# A minibinder for a Listeria aquatica Activator of Hsp90 ATPase 1 family protein

Target sequence: MRTKVSLLIRKPVSEVFQAFIIPEITTRFWFSKSSGKLVQGEKVTWEWEMYGVTDGVVVEEIVPNERIRIQAQNLRETIFRFEPFSDTETIVEIENGEFETVEEIIDTTEGYTLVLSGLKAVLEHDLDLHLIEDKHPHDRI

Starting binder: MGLQISREGAEKYIANPEIDDERRKHYTLMVRALFDGDASEEELKEIEEFLKKTKYLVSKIMGRALLGR

In silico complex, binder last:
Amino acid sequence: MRTKVSLLIRKPVSEVFQAFIIPEITTRFWFSKSSGKLVQGEKVTWEWEMYGVTDGVVVEEIVPNERIRIQAQNLRETIFRFEPFSDTETIVEIENGEFETVEEIIDTTEGYTLVLSGLKAVLEHDLDLHLIEDKHPHDRI
Amino acid sequence: MGLQISREGAEKYIANPEIDDERRKHYTLMVRALFDGDASEEELKEIEEFLKKTKYLVSKIMGRALLGR
């Protein structure tokens, strides 16, 4: 069982794609620290420093301006897809799975909706909304 | 996602003066169980009861690691 979330971002596809590659941008709306930019075939470690938690992922595939596929160490797959809607607008989709429970699907769908909402604020308005940090205020260190 | 917490990460919660005594107690028990392999049968049952009712992200991450979901 898999979940998909999508959102239109009012920026060119190259800019939206790079926001997921370049940690200086990604850390403004998702995790707080990365071991490096995404490179096909390499591993990266992401940290949510506000929660004291990490995730390690393998970058399985990068197709420039089209798709990023990663696999977490628990073998859960995430696929980022980027579709030009116009010269200045991009539909970004995040697909994630496989899940065993409805609770996991709900939690993941909510989490990635916040990621995409934060992305929109960063790219379109240069605003850090802190959505991920504020999702679990009782788990902040 | 495959979220994880280290001993050092979990110990920051135990040291945090703003968490309540119930969380501090149970996180202390979970750190010993998870990272030291040190938990009585009674302590594991207490951890399980706490985990049934917790809404905290960090509690769920440690519980998943400890109970081998």

All structures and changes in binding described here were computed, not measured.

## The binder's N-terminal loop and helix 4

The first variant was Leu3Phe, in the binder's N-terminal loop, where leucine rested against the target's Trp48. Predicted binding was essentially unchanged, and the starting design remained the baseline. Phenylalanine lay against the same tryptophan, which suggested that either hydrophobic side chain could cover it.

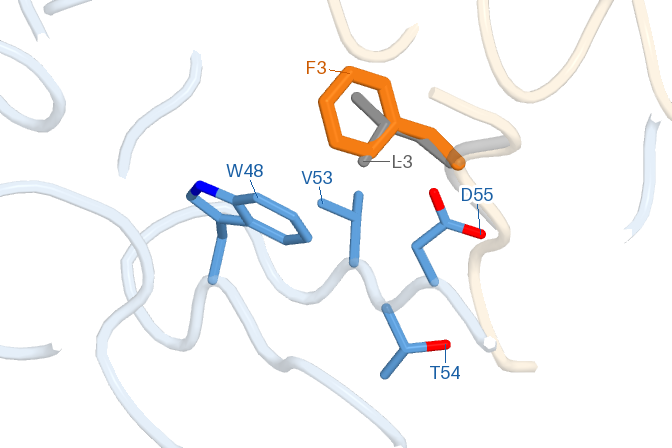
Leu3Phe near the target's Trp48 and Val53, with the old side chain in gray, the new one in orange and target residues in blue. Throughout, dashed lines are the polar contacts of just the one model drawn; only those that persist from model to model count as bonds in the text.

Gln4Ile changed the next residue, which formed a backbone-to-backbone hydrogen bond with the target's Thr54 and also hydrogen-bonded to its Gln73. The calculation had no real preference, so the edit was set aside. Isoleucine kept the backbone pairing but lost the bond to Gln73, which apparently contributed little.

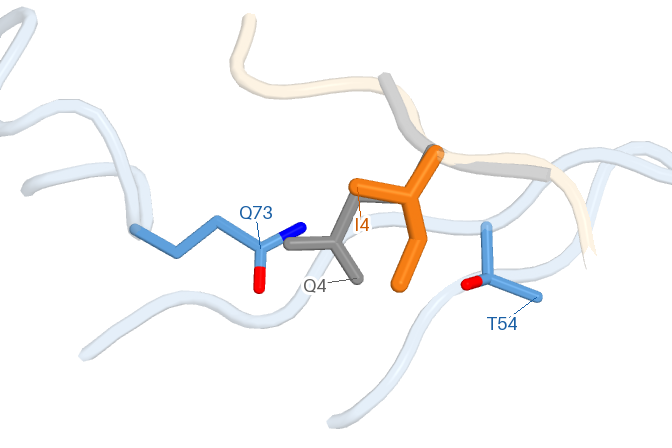
Gln4Ile beside the target's Thr54 and Gln73.

Leu3Phe/Leu57Trp combined the earlier loop edit with one in helix 4. Leu57 packed against the target's Tyr51, His136 and Asp139, and its backbone hydrogen-bonded to Asp139. The calculation favored this variant, and both edits entered the baseline. Trp57 gave up the packing on Asp139 but reached the target's Val53, keeping the other contacts, while Phe3 stayed on Trp48. Since Leu3Phe alone had been neutral, the gain probably came from the broad indole ring covering more of this largely nonpolar patch.

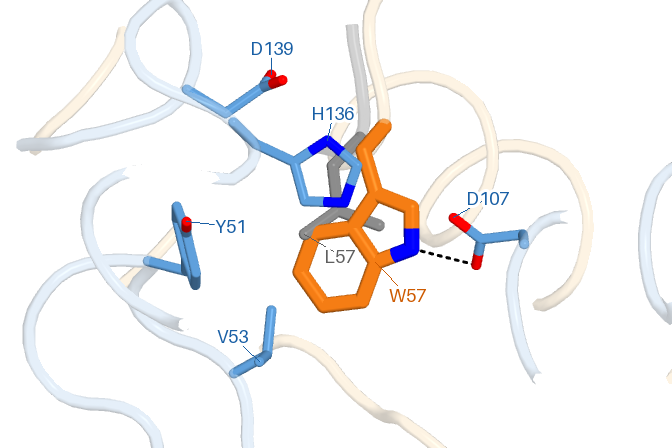
Leu57Trp among the target's Tyr51, Val53, His136 and Asp139.

Further along helix 4, Lys60Arg replaced a lysine that formed a salt bridge with the target's Glu103. The two were predicted to bind about equally, and lysine was retained. Arginine preserved the bridge and added packing against the glutamate, so either positive side chain seemed adequate.

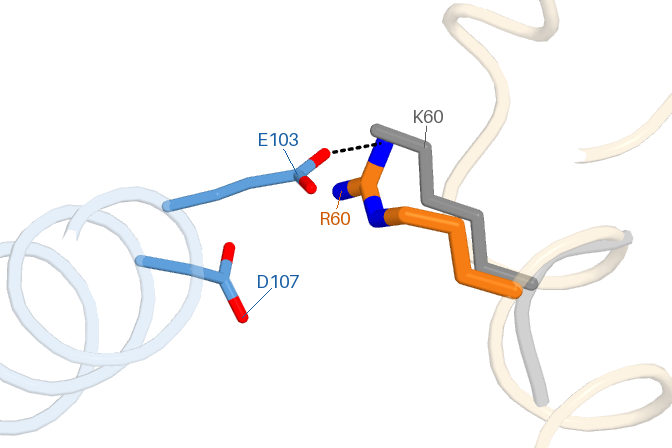
Lys60Arg with the target's Glu103 and Asp107.

In Asn16Ile/Trp57Thr, one edit replaced a loop asparagine that only grazed the target's Arg140, and the other removed the tryptophan lying across the target's Tyr51, Val53 and His136. The variant was strongly disfavored by the calculation and was dropped. No reliable bound structure emerged, so its contacts could not be read. Threonine was plausibly too small to stand in for the indole, although Asn16Ile may have shared the blame.

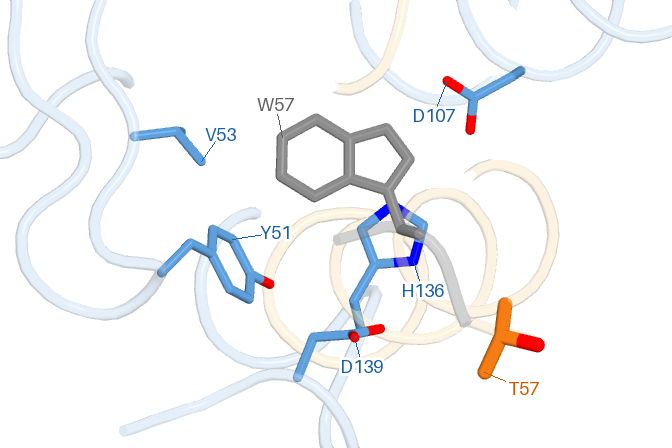
Trp57Thr overlaid on the baseline's pose, with the target's Tyr51, Val53, His136 and Asp139.

Met1Asn altered the binder's first residue, which in this baseline packed against the target's Trp46, Asp55 and Tyr112 and bonded to its Asn74 through the backbone. The prediction hardly moved, and methionine stayed. Asparagine held the backbone bond, leaned on the target's Arg76 and hydrogen-bonded to its Asn96. These new contacts may have compensated for the lost packing.

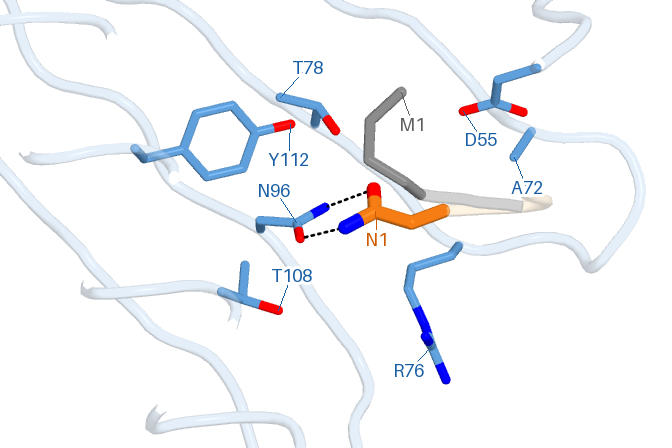
Met1Asn with the target's Asp55, Arg76, Asn96 and Tyr112.

Phe3Asp/Val58Leu changed both the ring covering the target's Trp48 and a helix 4 valine that met the target's Asp139 through packing and a backbone hydrogen bond. The pair was predicted to weaken binding greatly and was not kept. Asp3 left Trp48 for a hydrogen bond to the target's Asn74 and a salt bridge with its Arg76. Leu58 added packing on the target's Tyr51, while the binder's Tyr13 lost its hold on that residue and its bond to the Asp139 backbone. New hydrogen bonds from Tyr13 to Asp139, and from the binder's Asn16 to the target's Arg140 backbone, did not make up the difference. Uncovering Trp48 and disturbing Tyr13 could both have been costly.

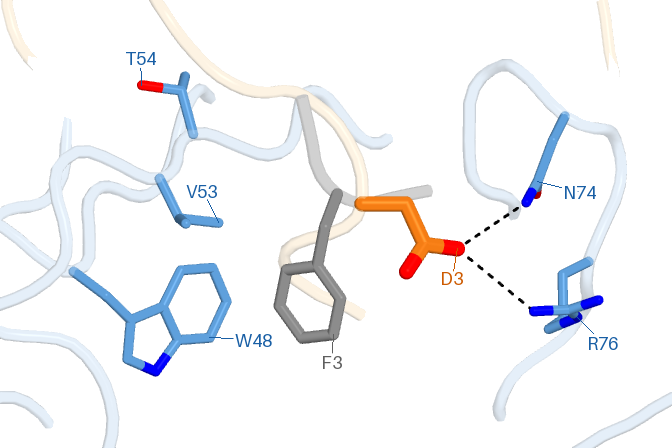
Phe3Asp with the target's Trp48, Asn74 and Arg76.

Lys12Ala/Ile61Lys involved a helix 1 lysine lying against the target's Ile141 and a helix 4 isoleucine in marginal contact with the target's Val53. The calculation disfavored the combination, leaving the baseline as it was. Ala12 still touched Ile141 and Lys61 formed a salt bridge with the target's Asp107, but the binder's Arg23 lost its bridge to the target's Asp139. That loss might have outweighed the new charge pair, though neither edit was tested alone.

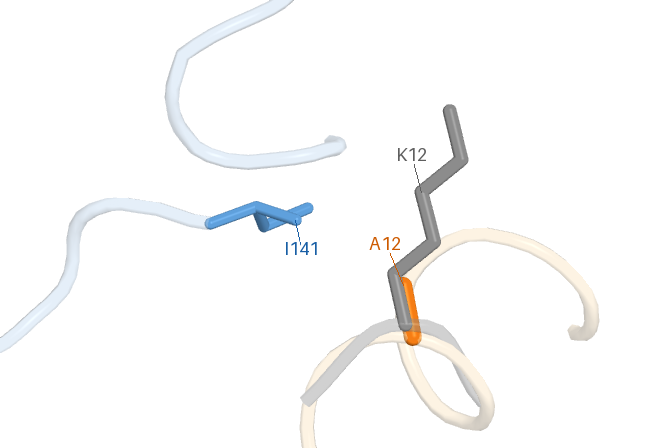
Lys12Ala next to the target's Ile141.

## Around the target's Asp139 and Thr54

Tyr27Leu replaced a helix 2 tyrosine that just brushed the target's Asp139. It was predicted to weaken binding, so tyrosine was kept. Leucine made no lasting contact with the target. So small a change in contacts did not explain the result, although the ring may have helped support neighboring binder residues.

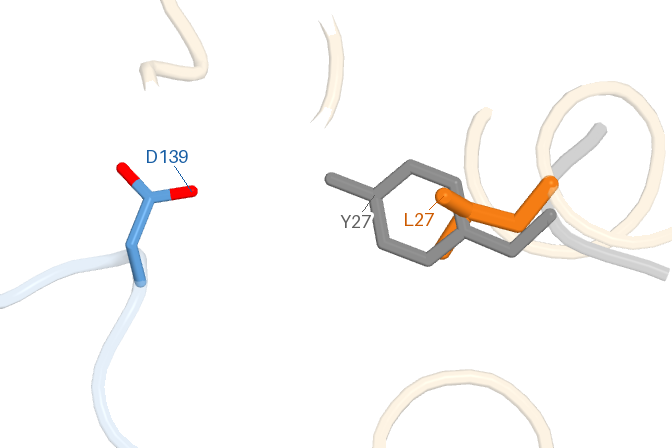
Tyr27Leu near the target's Asp139.

Trp57Ile exchanged the indole spanning the target's Tyr51, Val53 and His136 for a branched aliphatic side chain. The calculation disfavored it, and tryptophan remained. Isoleucine packed on the target's His136 and Asp139 and kept the backbone bond, but reached neither Tyr51 nor Val53. The binder's Arg23 also lost its salt bridge with Asp139. Hydrophobicity alone seemed insufficient here without the breadth to span the patch.

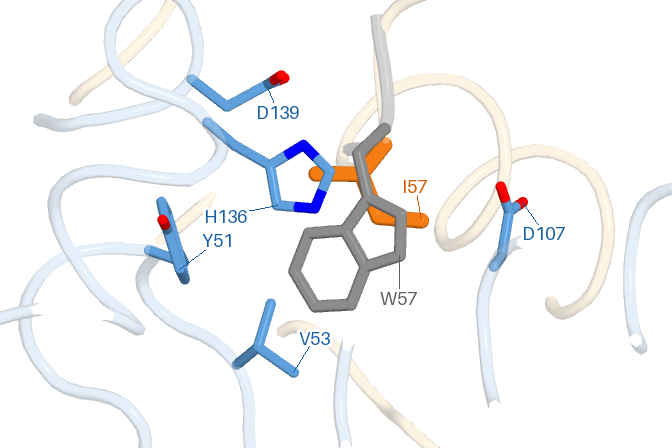
Trp57Ile among the target's Tyr51, Val53, His136 and Asp139.

Gln4Glu put a negative charge on the loop residue that bonded to the target's Thr54 and Gln73. Modelled binding stayed much the same, and the edit was not adopted. Like isoleucine, glutamate retained only the backbone pairing with Thr54, again suggesting that the side chain mattered little.

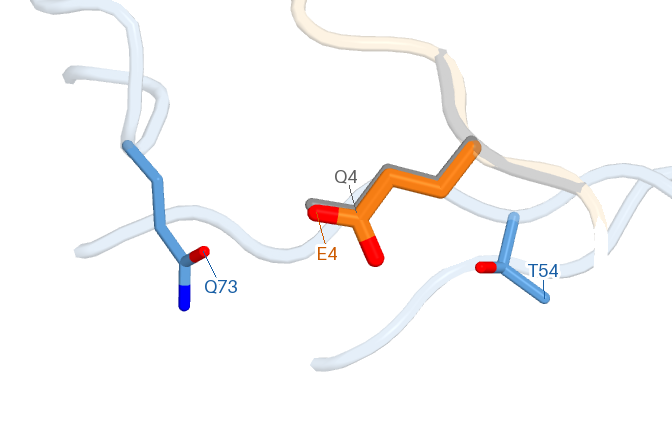
Gln4Glu beside the target's Thr54 and Gln73.

In helix 2, Arg23Lys changed a residue that both hydrogen-bonded to the backbone of the target's His138 and formed a salt bridge with its Asp139. Binding was predicted to weaken, and arginine stayed. Lysine kept the His138 bond but lost the bridge. Arginine's longer reach and forked guanidinium group probably let it engage both partners at once, which a single amino group did not achieve.

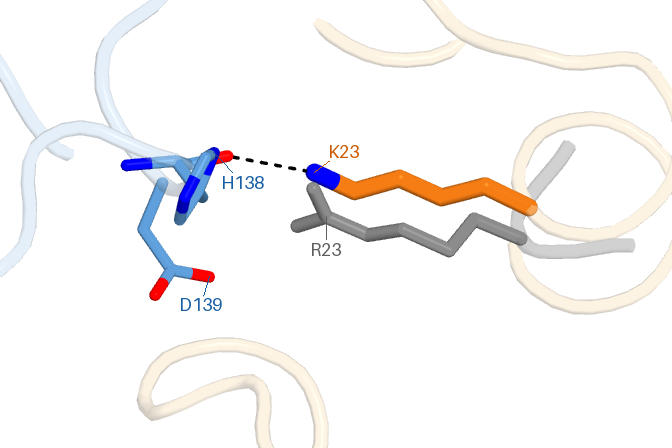
Arg23Lys with the target's His138 and Asp139.

Gln4Met tested a flexible nonpolar side chain in place of the glutamine bonded to the target's Thr54 and Gln73. The calculation was indifferent, so the baseline stood. Methionine packed against Gln73 instead of hydrogen-bonding to it. The Thr54 backbone pairing had survived every substitution here and was likely this position's main contribution.

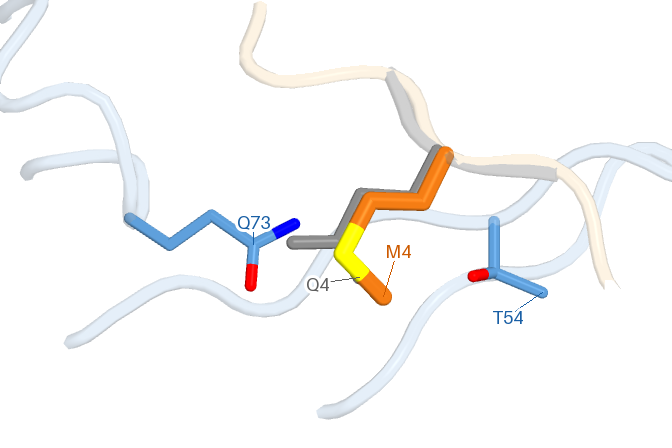
Gln4Met beside the target's Thr54 and Gln73.

## The binder's first residue and the target's Tyr51 region

Met1Gln/Val58Leu replaced the methionine resting on the target's Trp46, Asp55 and Tyr112, along with the valine against its Asp139. The variant was disfavored by the calculation and discarded. Gln1 retained only the backbone bond to the target's Asn74, while Leu58 kept valine's contacts. As in the previous variant containing Leu58, the binder's Tyr13 left the target's Tyr51 and the Asp139 backbone, and the same alternative bonds to Asp139 and Arg140 appeared. The repetition suggested that leucine displaced Tyr13, although the packing lost at position 1 could also have counted.

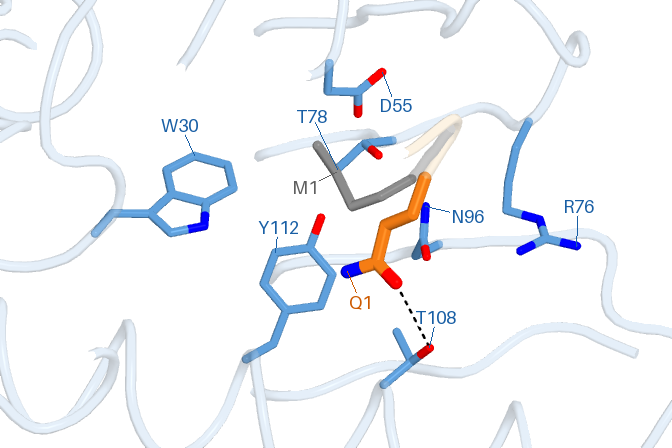
Met1Gln with the target's Asp55, Arg76, Asn96 and Tyr112.

Met1Phe/Tyr56Trp introduced aromatic bulk in two loops, at that same methionine and at a tyrosine lying against the target's His138. A large weakening of binding was predicted, and neither edit went forward. Phe1 kept the Asn74 backbone bond and the Tyr112 contact, but traded the target's Trp46 and Asp55 for its Trp30. Trp56 still lay against His138. These modest changes did not account for the size of the drop, nor show which edit caused it.

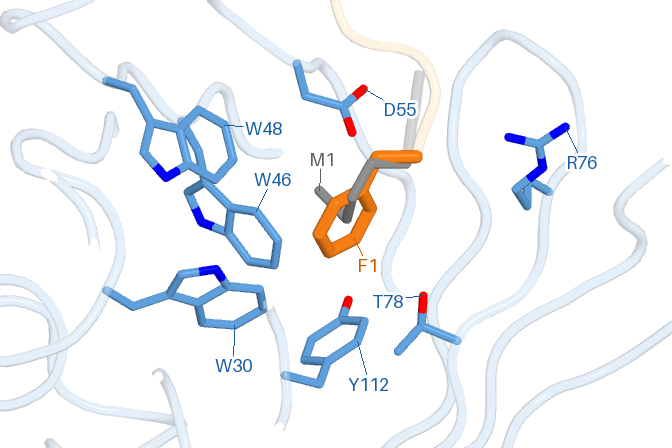
Met1Phe among the target's Trp30, Trp46, Asp55 and Tyr112.

Tyr13Ile/Trp57Met removed two aromatic rings. In helix 1, Tyr13 hydrogen-bonded to the backbones of the target's Tyr51 and Asp139 and packed against both, as well as against its Ile141. Trp57 covered the target's Tyr51, Val53 and His136. The calculation disfavored this pair, so both rings were retained. Ile13 touched only Ile141, and Met57 made the same contacts as the original leucine, missing Val53. The binder's Lys60 gained a salt bridge with the target's Asp107, but this apparently could not offset the missing hydroxyl and ring surfaces. The cost could not be divided between the edits.

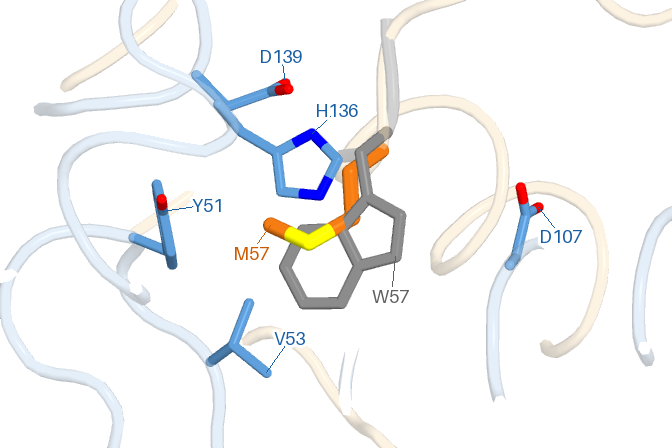
Trp57Met among the target's Tyr51, Val53, His136 and Asp139.

## Helices 1, 2 and 4

Gly9Asn added a side chain in helix 1, where glycine made only faint contact with the target's Gly52 and Ile141. This edit was predicted to strengthen binding and joined the baseline. Asparagine packed against both residues and hydrogen-bonded to the Gly52 backbone, and the binder's Tyr13 gained packing on the target's Arg140. A target glycine leaves its backbone accessible, so a short amide probably suited the gap, filling space while supplying a polar partner.

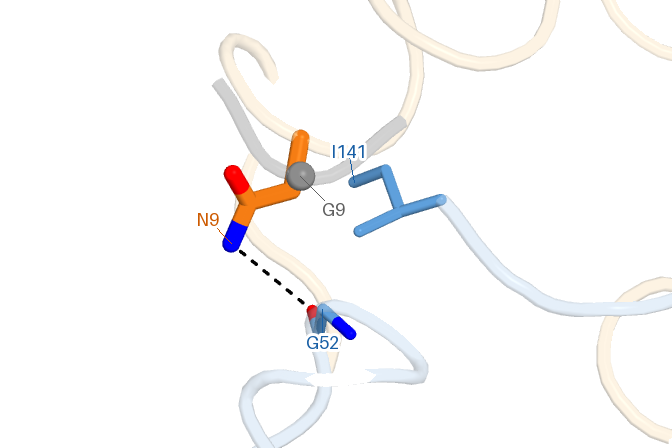
Gly9Asn with the target's Gly52 and Ile141.

Leu34His changed a helix 2 residue that had no persistent contact with the target. The calculation favored it, and it was carried forward. Histidine made no steady contact either, although the binder's Phe3 now packed on the target's Val53. The benefit may have come indirectly, through a small adjustment of the binder, but the contacts gave no clear explanation.

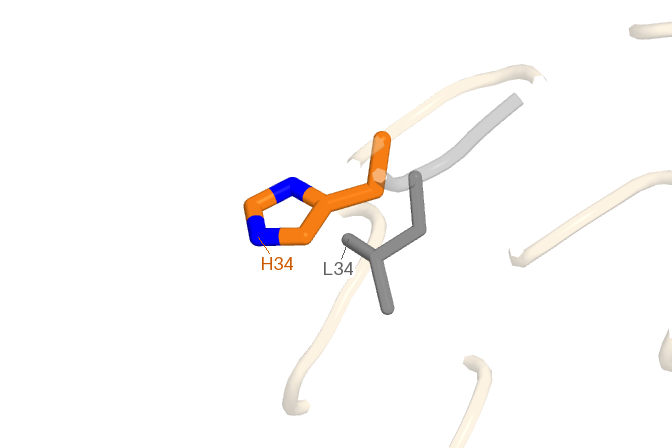
Leu34His, with no target residue close enough to be drawn.

Val58His replaced, on its own, the helix 4 valine that packed against and backbone-bonded to the target's Asp139. It was predicted to weaken binding, and valine was kept. Histidine retained those contacts, packed on the target's Tyr51 and hydrogen-bonded to its backbone, taking over interactions that the binder's Tyr13 lost. The binder's Lys12 also left the target's Ile141. The alternative bonds seen with Leu58 returned, along with a bridge from the binder's Lys60 to the target's Asp107. Both larger residues tried at position 58 had thus been accompanied by Tyr13 leaving Tyr51, suggesting competition for limited space.

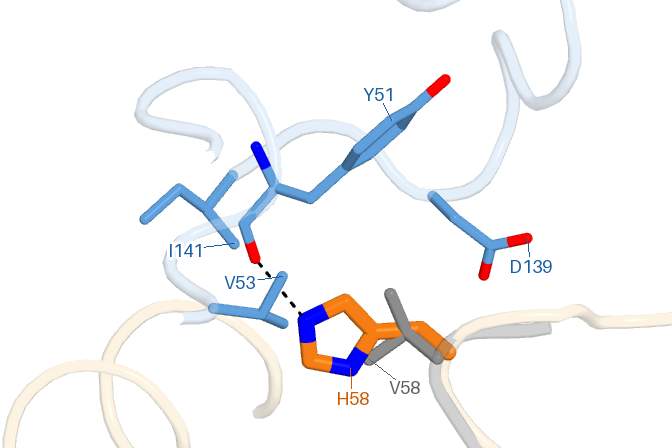
Val58His with the target's Tyr51, Val53, Asp139 and Ile141.

## The complex as a whole

The best design carried Leu3Phe/Gly9Asn/Leu34His/Leu57Trp. It was predicted to bind much more strongly than the starting design, and its interface was modelled with confidence.

Final binder: MGFQISRENAEKYIANPEIDDERRKHYTLMVRAHFDGDASEEELKEIEEFLKKTKYWVSKIMGRALLGR

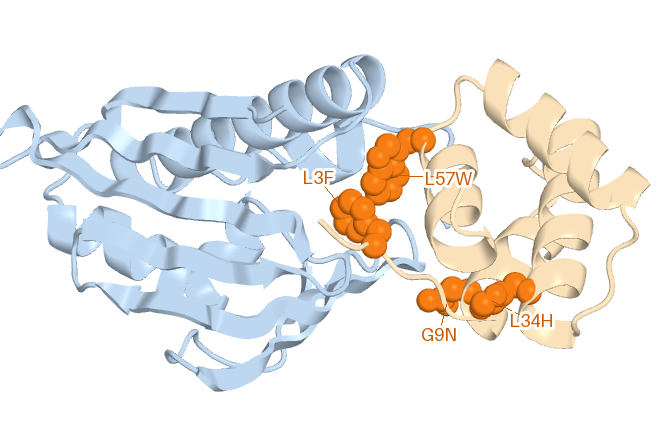
The final complex, with the target in pale blue, the binder in pale orange and the side chains that differ from the start as orange spheres.

## What the target wanted from a binder

The predictions favored a close fit around the target's Tyr51 and Asp139. At binder position 57 they preferred tryptophan, broad enough to span the target's Tyr51, Val53 and His136. Arginine at 23 linked the target's His138 backbone and Asp139, and asparagine at 9 met its Gly52 backbone. Tyrosine at 13 offered both a ring and a hydroxyl to Tyr51 and Asp139, though it was never changed alone, and a compact valine at 58 appeared to leave it room. Tyrosine at 27 and histidine at 34 were also favored, for reasons the contacts left unclear.

Elsewhere the calculation was more tolerant. The binder's N-terminal loop attached through backbone bonds to the target's Thr54, Asp55 and Asn74, accepting varied side chains at position 4 and methionine or asparagine at 1. Leucine or phenylalanine at 3 covered the target's Trp48, and lysine or arginine at 60 paired with its Glu103.

The predictions argued against smaller side chains at 57, larger ones at 58 and lysine at 23. They also cautioned against a negative charge at 3 and extra aromatic bulk at 1 and 56, although those edits appeared only in pairs. New salt bridges and hydrogen bonds did not rescue predicted binding in variants where Tyr13 or Arg23 lost part of its hold on the target.